# Nanobody variants against a peptidase M17 N-terminal domain protein

The target was the peptidase M17 leucyl aminopeptidase N-terminal domain-containing protein from unclassified Deltaproteobacteria.

Target sequence: MDFRFVSPDLRQLDSVGSEVLACCLFEDERPVRGLAGLLDWRMAARLSRWMASEALTGKSGEVVLISGKPRIPFEKLLLFGLGPVSRFDETVYLEIMHRMIDTLTGLRVRMAVIERPGRHQDALDALRALDLILEVCEEHGGQDLWTLVEELPDQKRMTQHLAEERRRKRLR

Starting nanobody, numbered sequentially: QVQLQESGGGLVQAGGSLRLSCVASGRLTDDNFMVWFRQAPGKERKFVAAIGRYVTIYAESVKGRFTISRDNAKNTVHLQMNSLKPEDTAVYYCHSSVPRSGDDYWGKGTQVTVSS

The two are predicted to dock like this:
């Protein structure tokens, strides 16, 4: 399984060429922030209006599939509810990560752009968050490529960490 | 060797309800990722709803109106469709997969027609 990176930037996301994007939203974060907030801006507040009607909630366990086209060049946007900001921790992070990989593999999606849960809140250290991603992916299998949405400093840290993990496995 | 058979389709007026069933010939467990798709004439097959071990997923166009559920004891998945609209008119297909295997199973479909 391979990992690539893209910045949380609409122009760079437009050029990735992936069919599927998975991102997250909190139940009680207003305005909608993170990657979902960027997408919402491009979609003329579509997600915010939907949340105002309570048809999209952001509660933990909620998963919604929408088409991003034409405004977002992803055929499938998967939206994962994170629950309240105040309750977000490593346990919730792992629950959402398991839900993401189960969803992708069940839909026969092998390549996706992924925003890790809670990225914009910086709730978990980036390398700890990456180790948990590696654990979930190794346990489940069935994925070929994840393009992680990360800020440049974290992309550099994660790239180095992945190279170290690959070298360590080869020496075994 | 899972065979899927849909039932419960038919003709209904806009605003009405239908309940689709998908019965499997083999054992269903929570490891089976069950999906409803629909296909209108001349259009591509589109996702409607899915149910897996830890997740229930809805397309935007049906969220709040449709409910997917599963009864593993009866090897059955249901789609409760409320507040039906003419644009819901399609052949509805049941699909089963096991995420860690290459096995995919499709039903033959059931017609839903929403008038006026």
């Amino acid at each position: 399984m391979d990992f690539r990176f893209v910045s949380p930037d609409l122009r760079q996301l437009d050029s990735v060429g992936s069919e599927v994007l998975a991102c997250c939203l909190f139940e009680d974060e207003r305005p909608v922030r993170g990657l979902a907030g960027l997408l919402d801006w491009r979609m003329a507040a579509r997600l915010s209006r939907w949340m105002a009607s309570e048809a999209l909630t952001g509660k933990s366990g909620e998963v919604v599939l929408i088409s991003g086209k034409p405004r977002i060049p992803f055929e499938k946007l998967l939206l994962f509810g994170l629950g309240p900001v105040s309750r977000f921790d490593e346990t919730v992070y792992l629950e959402i990560m398991h839900r993401m990989i189960d969803t992708l593999t069940g839909l026969r999606v092998r390549m996706a752009v992924i925003e890790r849960p809670g990225r914009h809140q910086d709730a978990l250290d980036a390398l700890r968050a990456l180790d948990l991603i590696l654990e979930v992916c190794e346990e489940h299998g069935g994925q070929d490529l994840w393009t992680l949405v990360e800020e440049l400093p974290d992309q550099k840290r994660m790239t180095q960490h992945l190279a170290e993990e690959r070298r360590r496995k080869r020496l075994r | 060797q899972v065979q899927l058979q849909e039932s419960g389709g038919g003709l209904v007026q806009a605003g009405g309800s239908l309940r689709l069933s998908c019965v499997a010939s083999g054992r269903l467990t929570d490891d089976n990722f069950m999906v409803w798709f629909r296909q209108a004439p001349g259009k591509e097959r589109k996702f409607v709803a899915a149910i897996g071990r830890y997740v229930t997923i809805y397309a935007e166009s049906v969220k709040g109106r449709f409910t997917i559920s599963r009864d593993n004891a009866k090897n059955t998945v249901h789609l409760q469709m409320n507040s039906l609209k003419p644009e819901d008119t399609a052949v509805y297909y049941c699909h089963s997969s096991v995420p860690r295997s290459g096995d995919d199973y499709w039903g033959k479909g059931t017609q839903v027609t929403v008038s006026s």

All structures and outcomes here were computed, and none was measured.

## 1. Y54F

Y54F lowered predicted affinity relative to the starting design, which remained the template. Both aromatic residues at this CDR2 position made a backbone hydrogen bond to target R99. The mutation removed only a hydroxyl, and the contacts did not explain its cost.

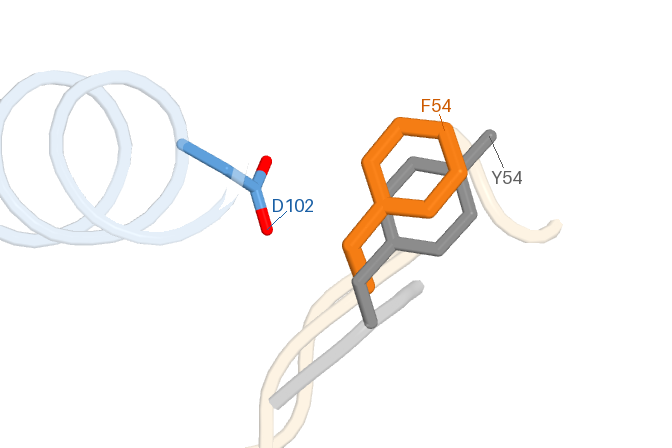
Y54F near target D102, with the old side chain gray, the new one orange and target residues blue. Only one of the repeated predictions is pictured each time, with dashes for its possible hydrogen bonds; a bond that most other predictions lack is treated as absent in the text.

## 2. I57V

I57V came out ahead in the prediction and became the template. In CDR2, isoleucine had rested against target V63 and T103, whereas valine kept only V63. The shorter branched side chain may have fitted more easily between the target's strand and helix.

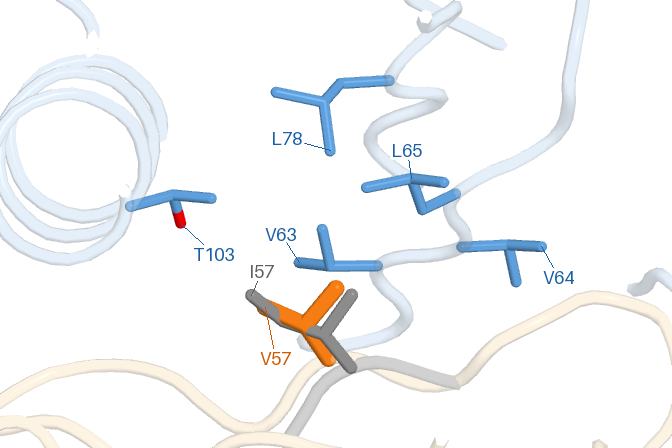
I57V among target V63, V64, L65, L78 and T103.

## 3. V55Y and P99Q

With V55Y and P99Q, predicted affinity fell sharply. Binder V55 in CDR2 had nestled against target V63, R99 and D102, while P99 in CDR3 had touched target T105 and made a backbone hydrogen bond to R108. The variant could not be placed reliably. Tyrosine may have overfilled valine's space, but neither mutation was tested alone.

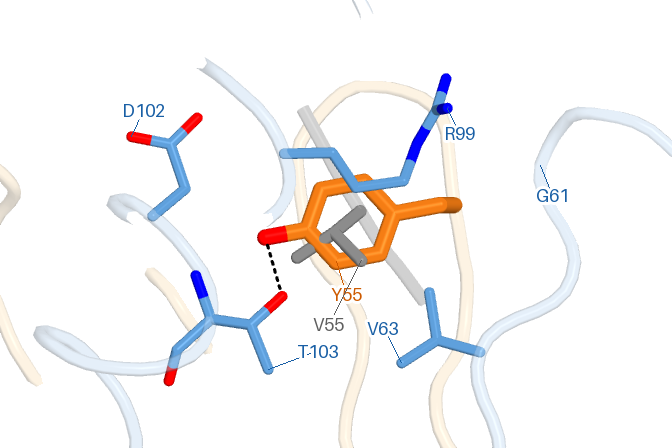
V55Y with target G61, V63, R99, D102 and T103.

## 4. R53Y

R53Y finished behind the template in the prediction. The CDR2 arginine had made a backbone hydrogen bond to target D102, and tyrosine held no lasting contact. The ring may have shifted the loop, or a positive charge may have suited the nearby aspartate better.

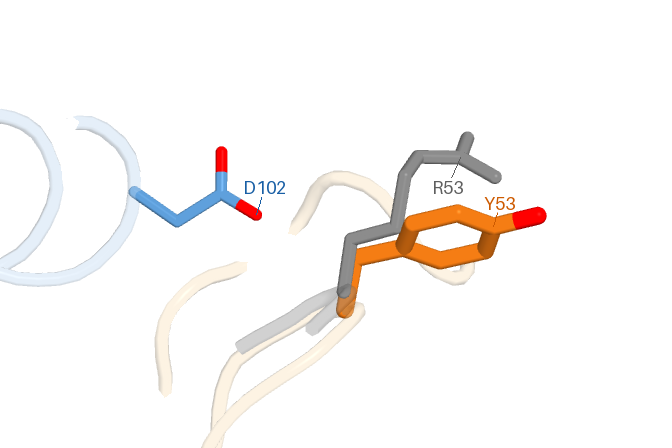
R53Y beside target D102.

## 5. P99K and G102T

Predicted affinity rose with P99K and G102T, and both CDR3 mutations entered the template. Lysine lay against target H140, replacing proline's contact with target T105 and backbone bond to R108. Binder residue 102 only grazed target R108, before and after. Lysine's longer reach offered a plausible explanation, though the gain belonged to the pair.

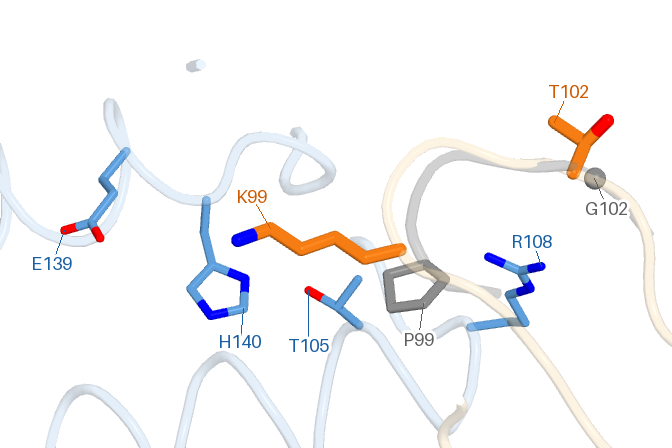
P99K and G102T with target T105, R108, E139 and H140.

## 6. Y54I and D103G

Combining Y54I and D103G put the variant far behind in the prediction. Binder Y54 had covered target H98, R99 and D102, with backbone hydrogen bonds to R99 and D102. The nanobody now sat differently, with isoleucine against target W50, A55 and V64. In CDR3, glycine lost the backbone bond from binder D103 to target R108. Either mutation could have prompted the move.

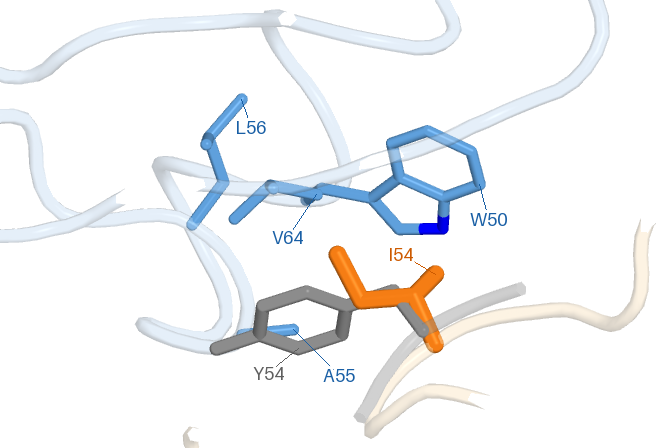
Y54I with target W50, A55, L56 and V64, the old binder overlaid on the new pose.

## 7. Y54T

Y54T left predicted affinity about level, and the template kept tyrosine. Threonine retained the backbone bond to target R99 and hydrogen-bonded to D102. The ring's packing disappeared, as did binder R53's bond to target D102, so the new polar contact may have offset those losses.

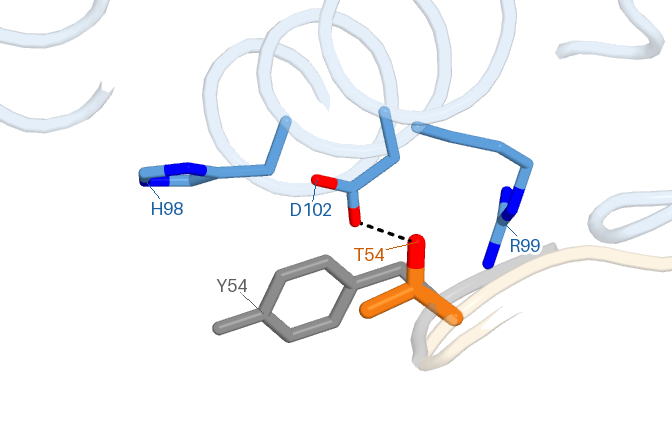
Y54T beside target H98, R99 and D102.

## 8. G52A and R53Y

G52A with R53Y produced a large drop in predicted affinity. Binder G52 had skimmed target D102, to which binder R53 made a backbone bond, and the variant had no dependable placement. Because R53Y alone had cost less on an earlier template, alanine probably added harm, perhaps by crowding CDR2.

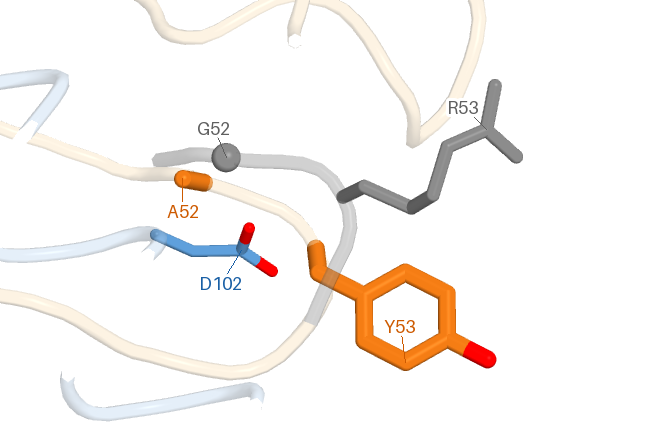
G52A and R53Y near target D102.

## 9. D104N

After D104N, predicted affinity fell steeply. The CDR3 aspartate had lain against target R108 and formed a salt bridge with it. Asparagine made no persistent contact, and the nanobody changed pose. Since the side chains are similar in size, the missing negative charge was the likely cause.

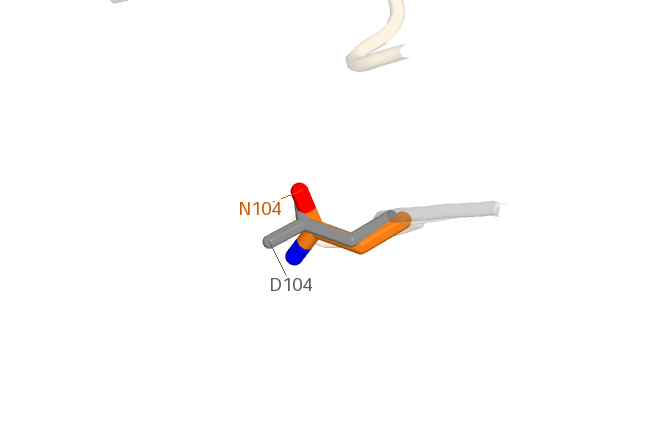
D104N, with the old binder overlaid on the new pose and no target residue near enough to draw.

## 10. V55T and S97T

V55T and S97T together came out ahead in the prediction and were carried forward. Binder V55 had touched target V63, R99 and D102. Threonine instead packed against D102 and T103, with a backbone hydrogen bond to the former and a hydrogen bond to the latter. A hydroxyl on a valine-sized side chain plausibly suited this polar stretch of helix.

In CDR3, T97 kept serine's bond to the target G106 backbone and added contact with R108. Binder Y54 stopped packing against target R99. Either threonine, or both, could have supplied the gain.

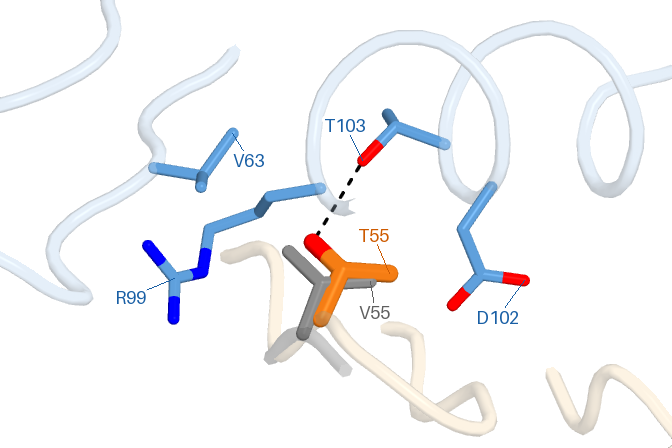
V55T among target V63, R99, D102 and T103.

## 11. R53N and S101V

The R53N and S101V variant trailed the template in predicted affinity. Binder residue 53 kept its backbone bond to target D102, and CDR3 residue 101 kept its own to target R108. These unchanged contacts left the decline unexplained.

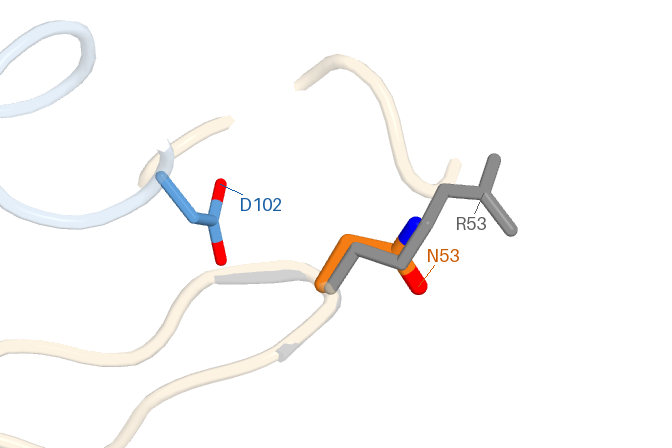
R53N next to target D102.

## 12. G52R and T55L

Predicted affinity plunged with G52R and T55L. Binder G52 had only brushed target D102, while T55 had packed against and hydrogen-bonded to target D102 and T103. No credible complex emerged for the variant. Both mutations added bulk near the helix and leucine lacked the hydroxyl, so crowding or lost bonding could have contributed.

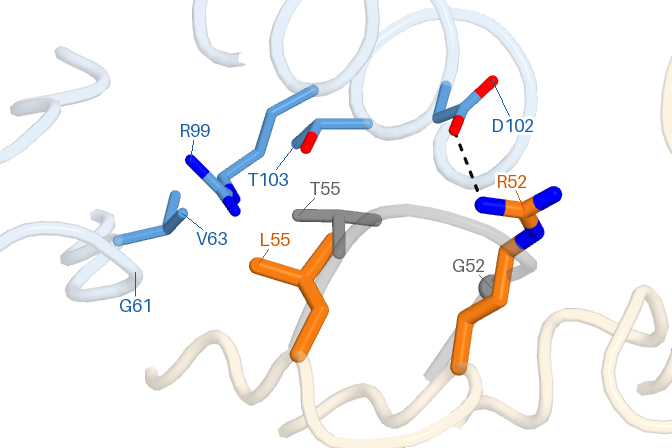
G52R and T55L with target G61, V63, R99, D102 and T103.

## 13. Y54E

Y54E came out behind in the prediction. Tyrosine had contacted target H98, D102 and H140 and made backbone bonds to R99 and D102, whereas glutamate scarcely reached R99. Binder R53 and T55 also lost their hold on target D102, suggesting that repulsion between carboxylates displaced the loop.

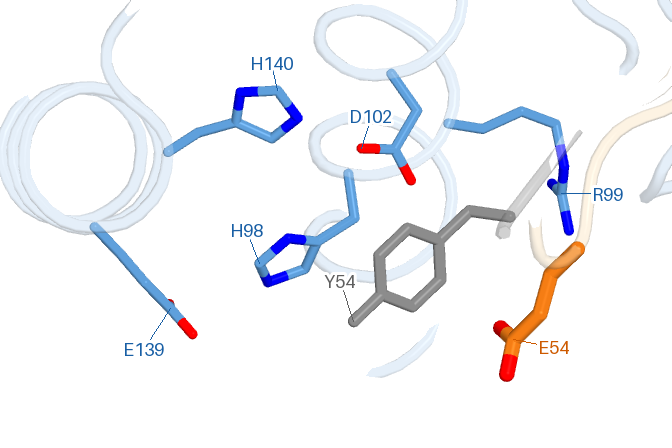
Y54E with target H98, R99, D102, E139 and H140.

## 14. F33S

F33S cut predicted affinity severely. The CDR1 phenylalanine had lain across target T103, G106 and L107, and with serine the nanobody's position became uncertain. A small polar residue presumably could not cover this largely nonpolar patch.

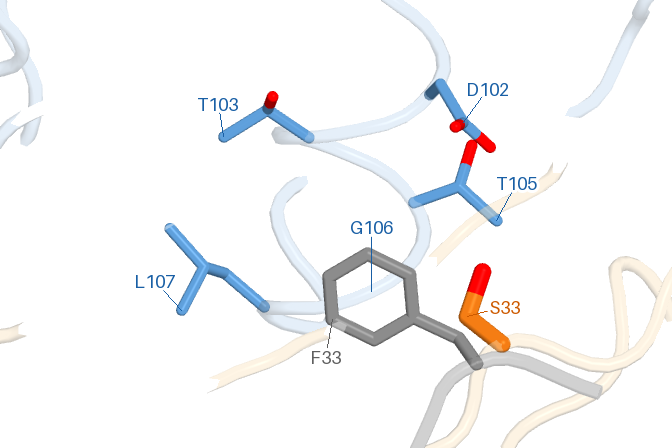
F33S near target D102, T103, T105, G106 and L107.

## 15. Y58R and R100Y

With Y58R and R100Y, predicted affinity fell. In CDR2, R58 preserved tyrosine's backbone pairing with target V63 and L65, adding contact with V64, a bond to the A55 backbone and a salt bridge to E62. However, the binder's framework lost salt bridges from E60 to target R46 and from K63 to target E62, so arginine may have competed with K63. In CDR3, residue 100 switched its hydrogen bond from the backbone of target E139 to that of H140, which could also have mattered.

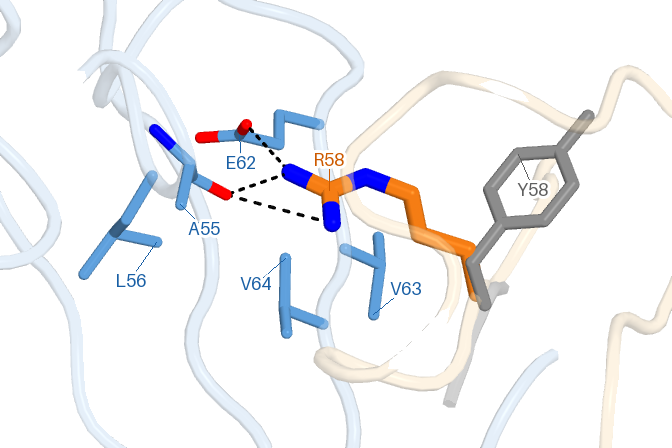
Y58R among target A55, L56, E62, V63 and V64.

## 16. F33L

F33L landed far behind the template in the prediction. Phenylalanine's packing against target T103, G106 and L107 gave way to an unresolved binding mode. Together with F33S, this suggested that the patch needed a broad aromatic ring, and that hydrophobicity alone was insufficient.

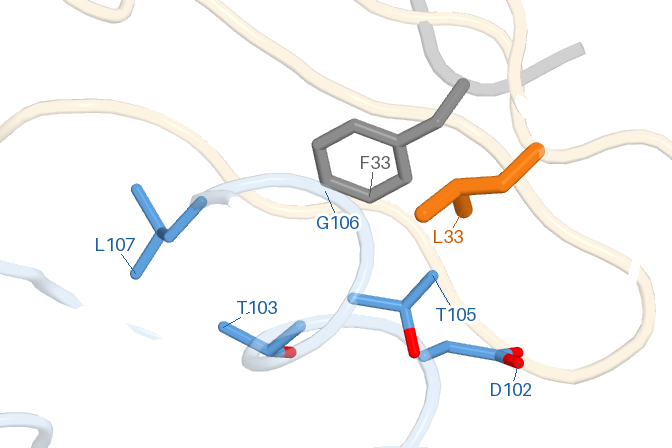
F33L near target D102, T103, T105, G106 and L107.

## 17. T97P and D103S

T97P with D103S reduced predicted affinity. Proline still touched target R108 but, lacking a hydroxyl, lost the bond to the G106 backbone. Serine dropped binder D103's backbone bond to target R108. Binder F33 also parted from target T103, and binder K99 from target H140, suggesting a loop shift that either mutation might have caused.

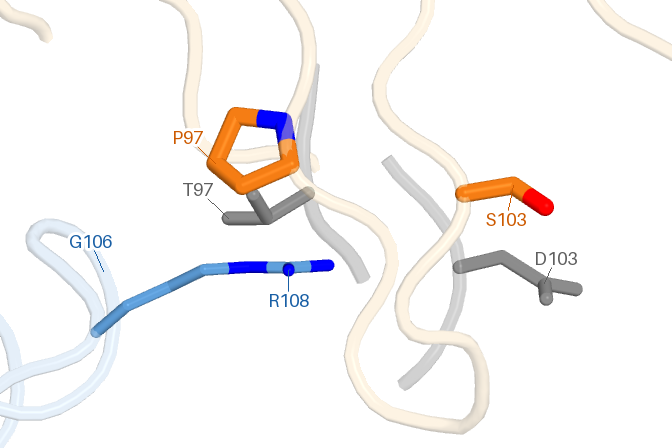
T97P and D103S with target G106 and R108.

## Final design and what the predictions favored

The best design carried V55T, I57V, S97T, P99K and G102T. It came out far ahead of the start in the prediction, with a confidently modelled interface.

Final sequence: QVQLQESGGGLVQAGGSLRLSCVASGRLTDDNFMVWFRQAPGKERKFVAAIGRYTTVYAESVKGRFTISRDNAKNTVHLQMNSLKPEDTAVYYCHSTVKRSTDDYWGKGTQVTVSS

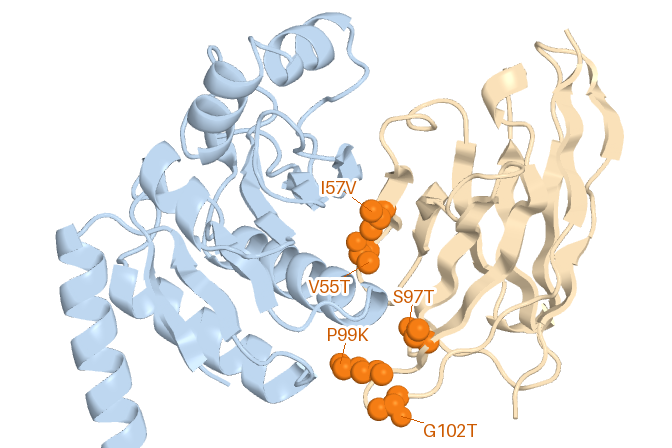
The final complex, with the target pale blue, the binder pale orange and side chains changed from the start as orange spheres.

Along the target helix from H98 to L107, the predictions favored aromatic F33 on the binder, with G52, R53, a hydroxyl-bearing tyrosine or threonine at 54, and compact T55. At the target strand from V63 to L65, they favored small, hydrophobic V57, while binder Y58 and E60 supplied backbone pairing. Framework F47 covered target L65 and L107, and binder E60 and K63 paired with target R46 and E62.

In CDR3, the preferred design placed T97 at target G106, K99 at target H140, and the S101 and D103 backbones at target R108. Binder T55 and T97 were supported only as a pair, as were K99 and T102. Acidic D104 was strongly preferred to asparagine, although its salt bridge was not among the final contacts.

The predictions argued against shrinking binder F33, putting phenylalanine or glutamate at 54, or placing tyrosine at 53. Paired mutations also cautioned against added bulk at 52 or 55, replacing D103, and disturbing the framework salt bridges.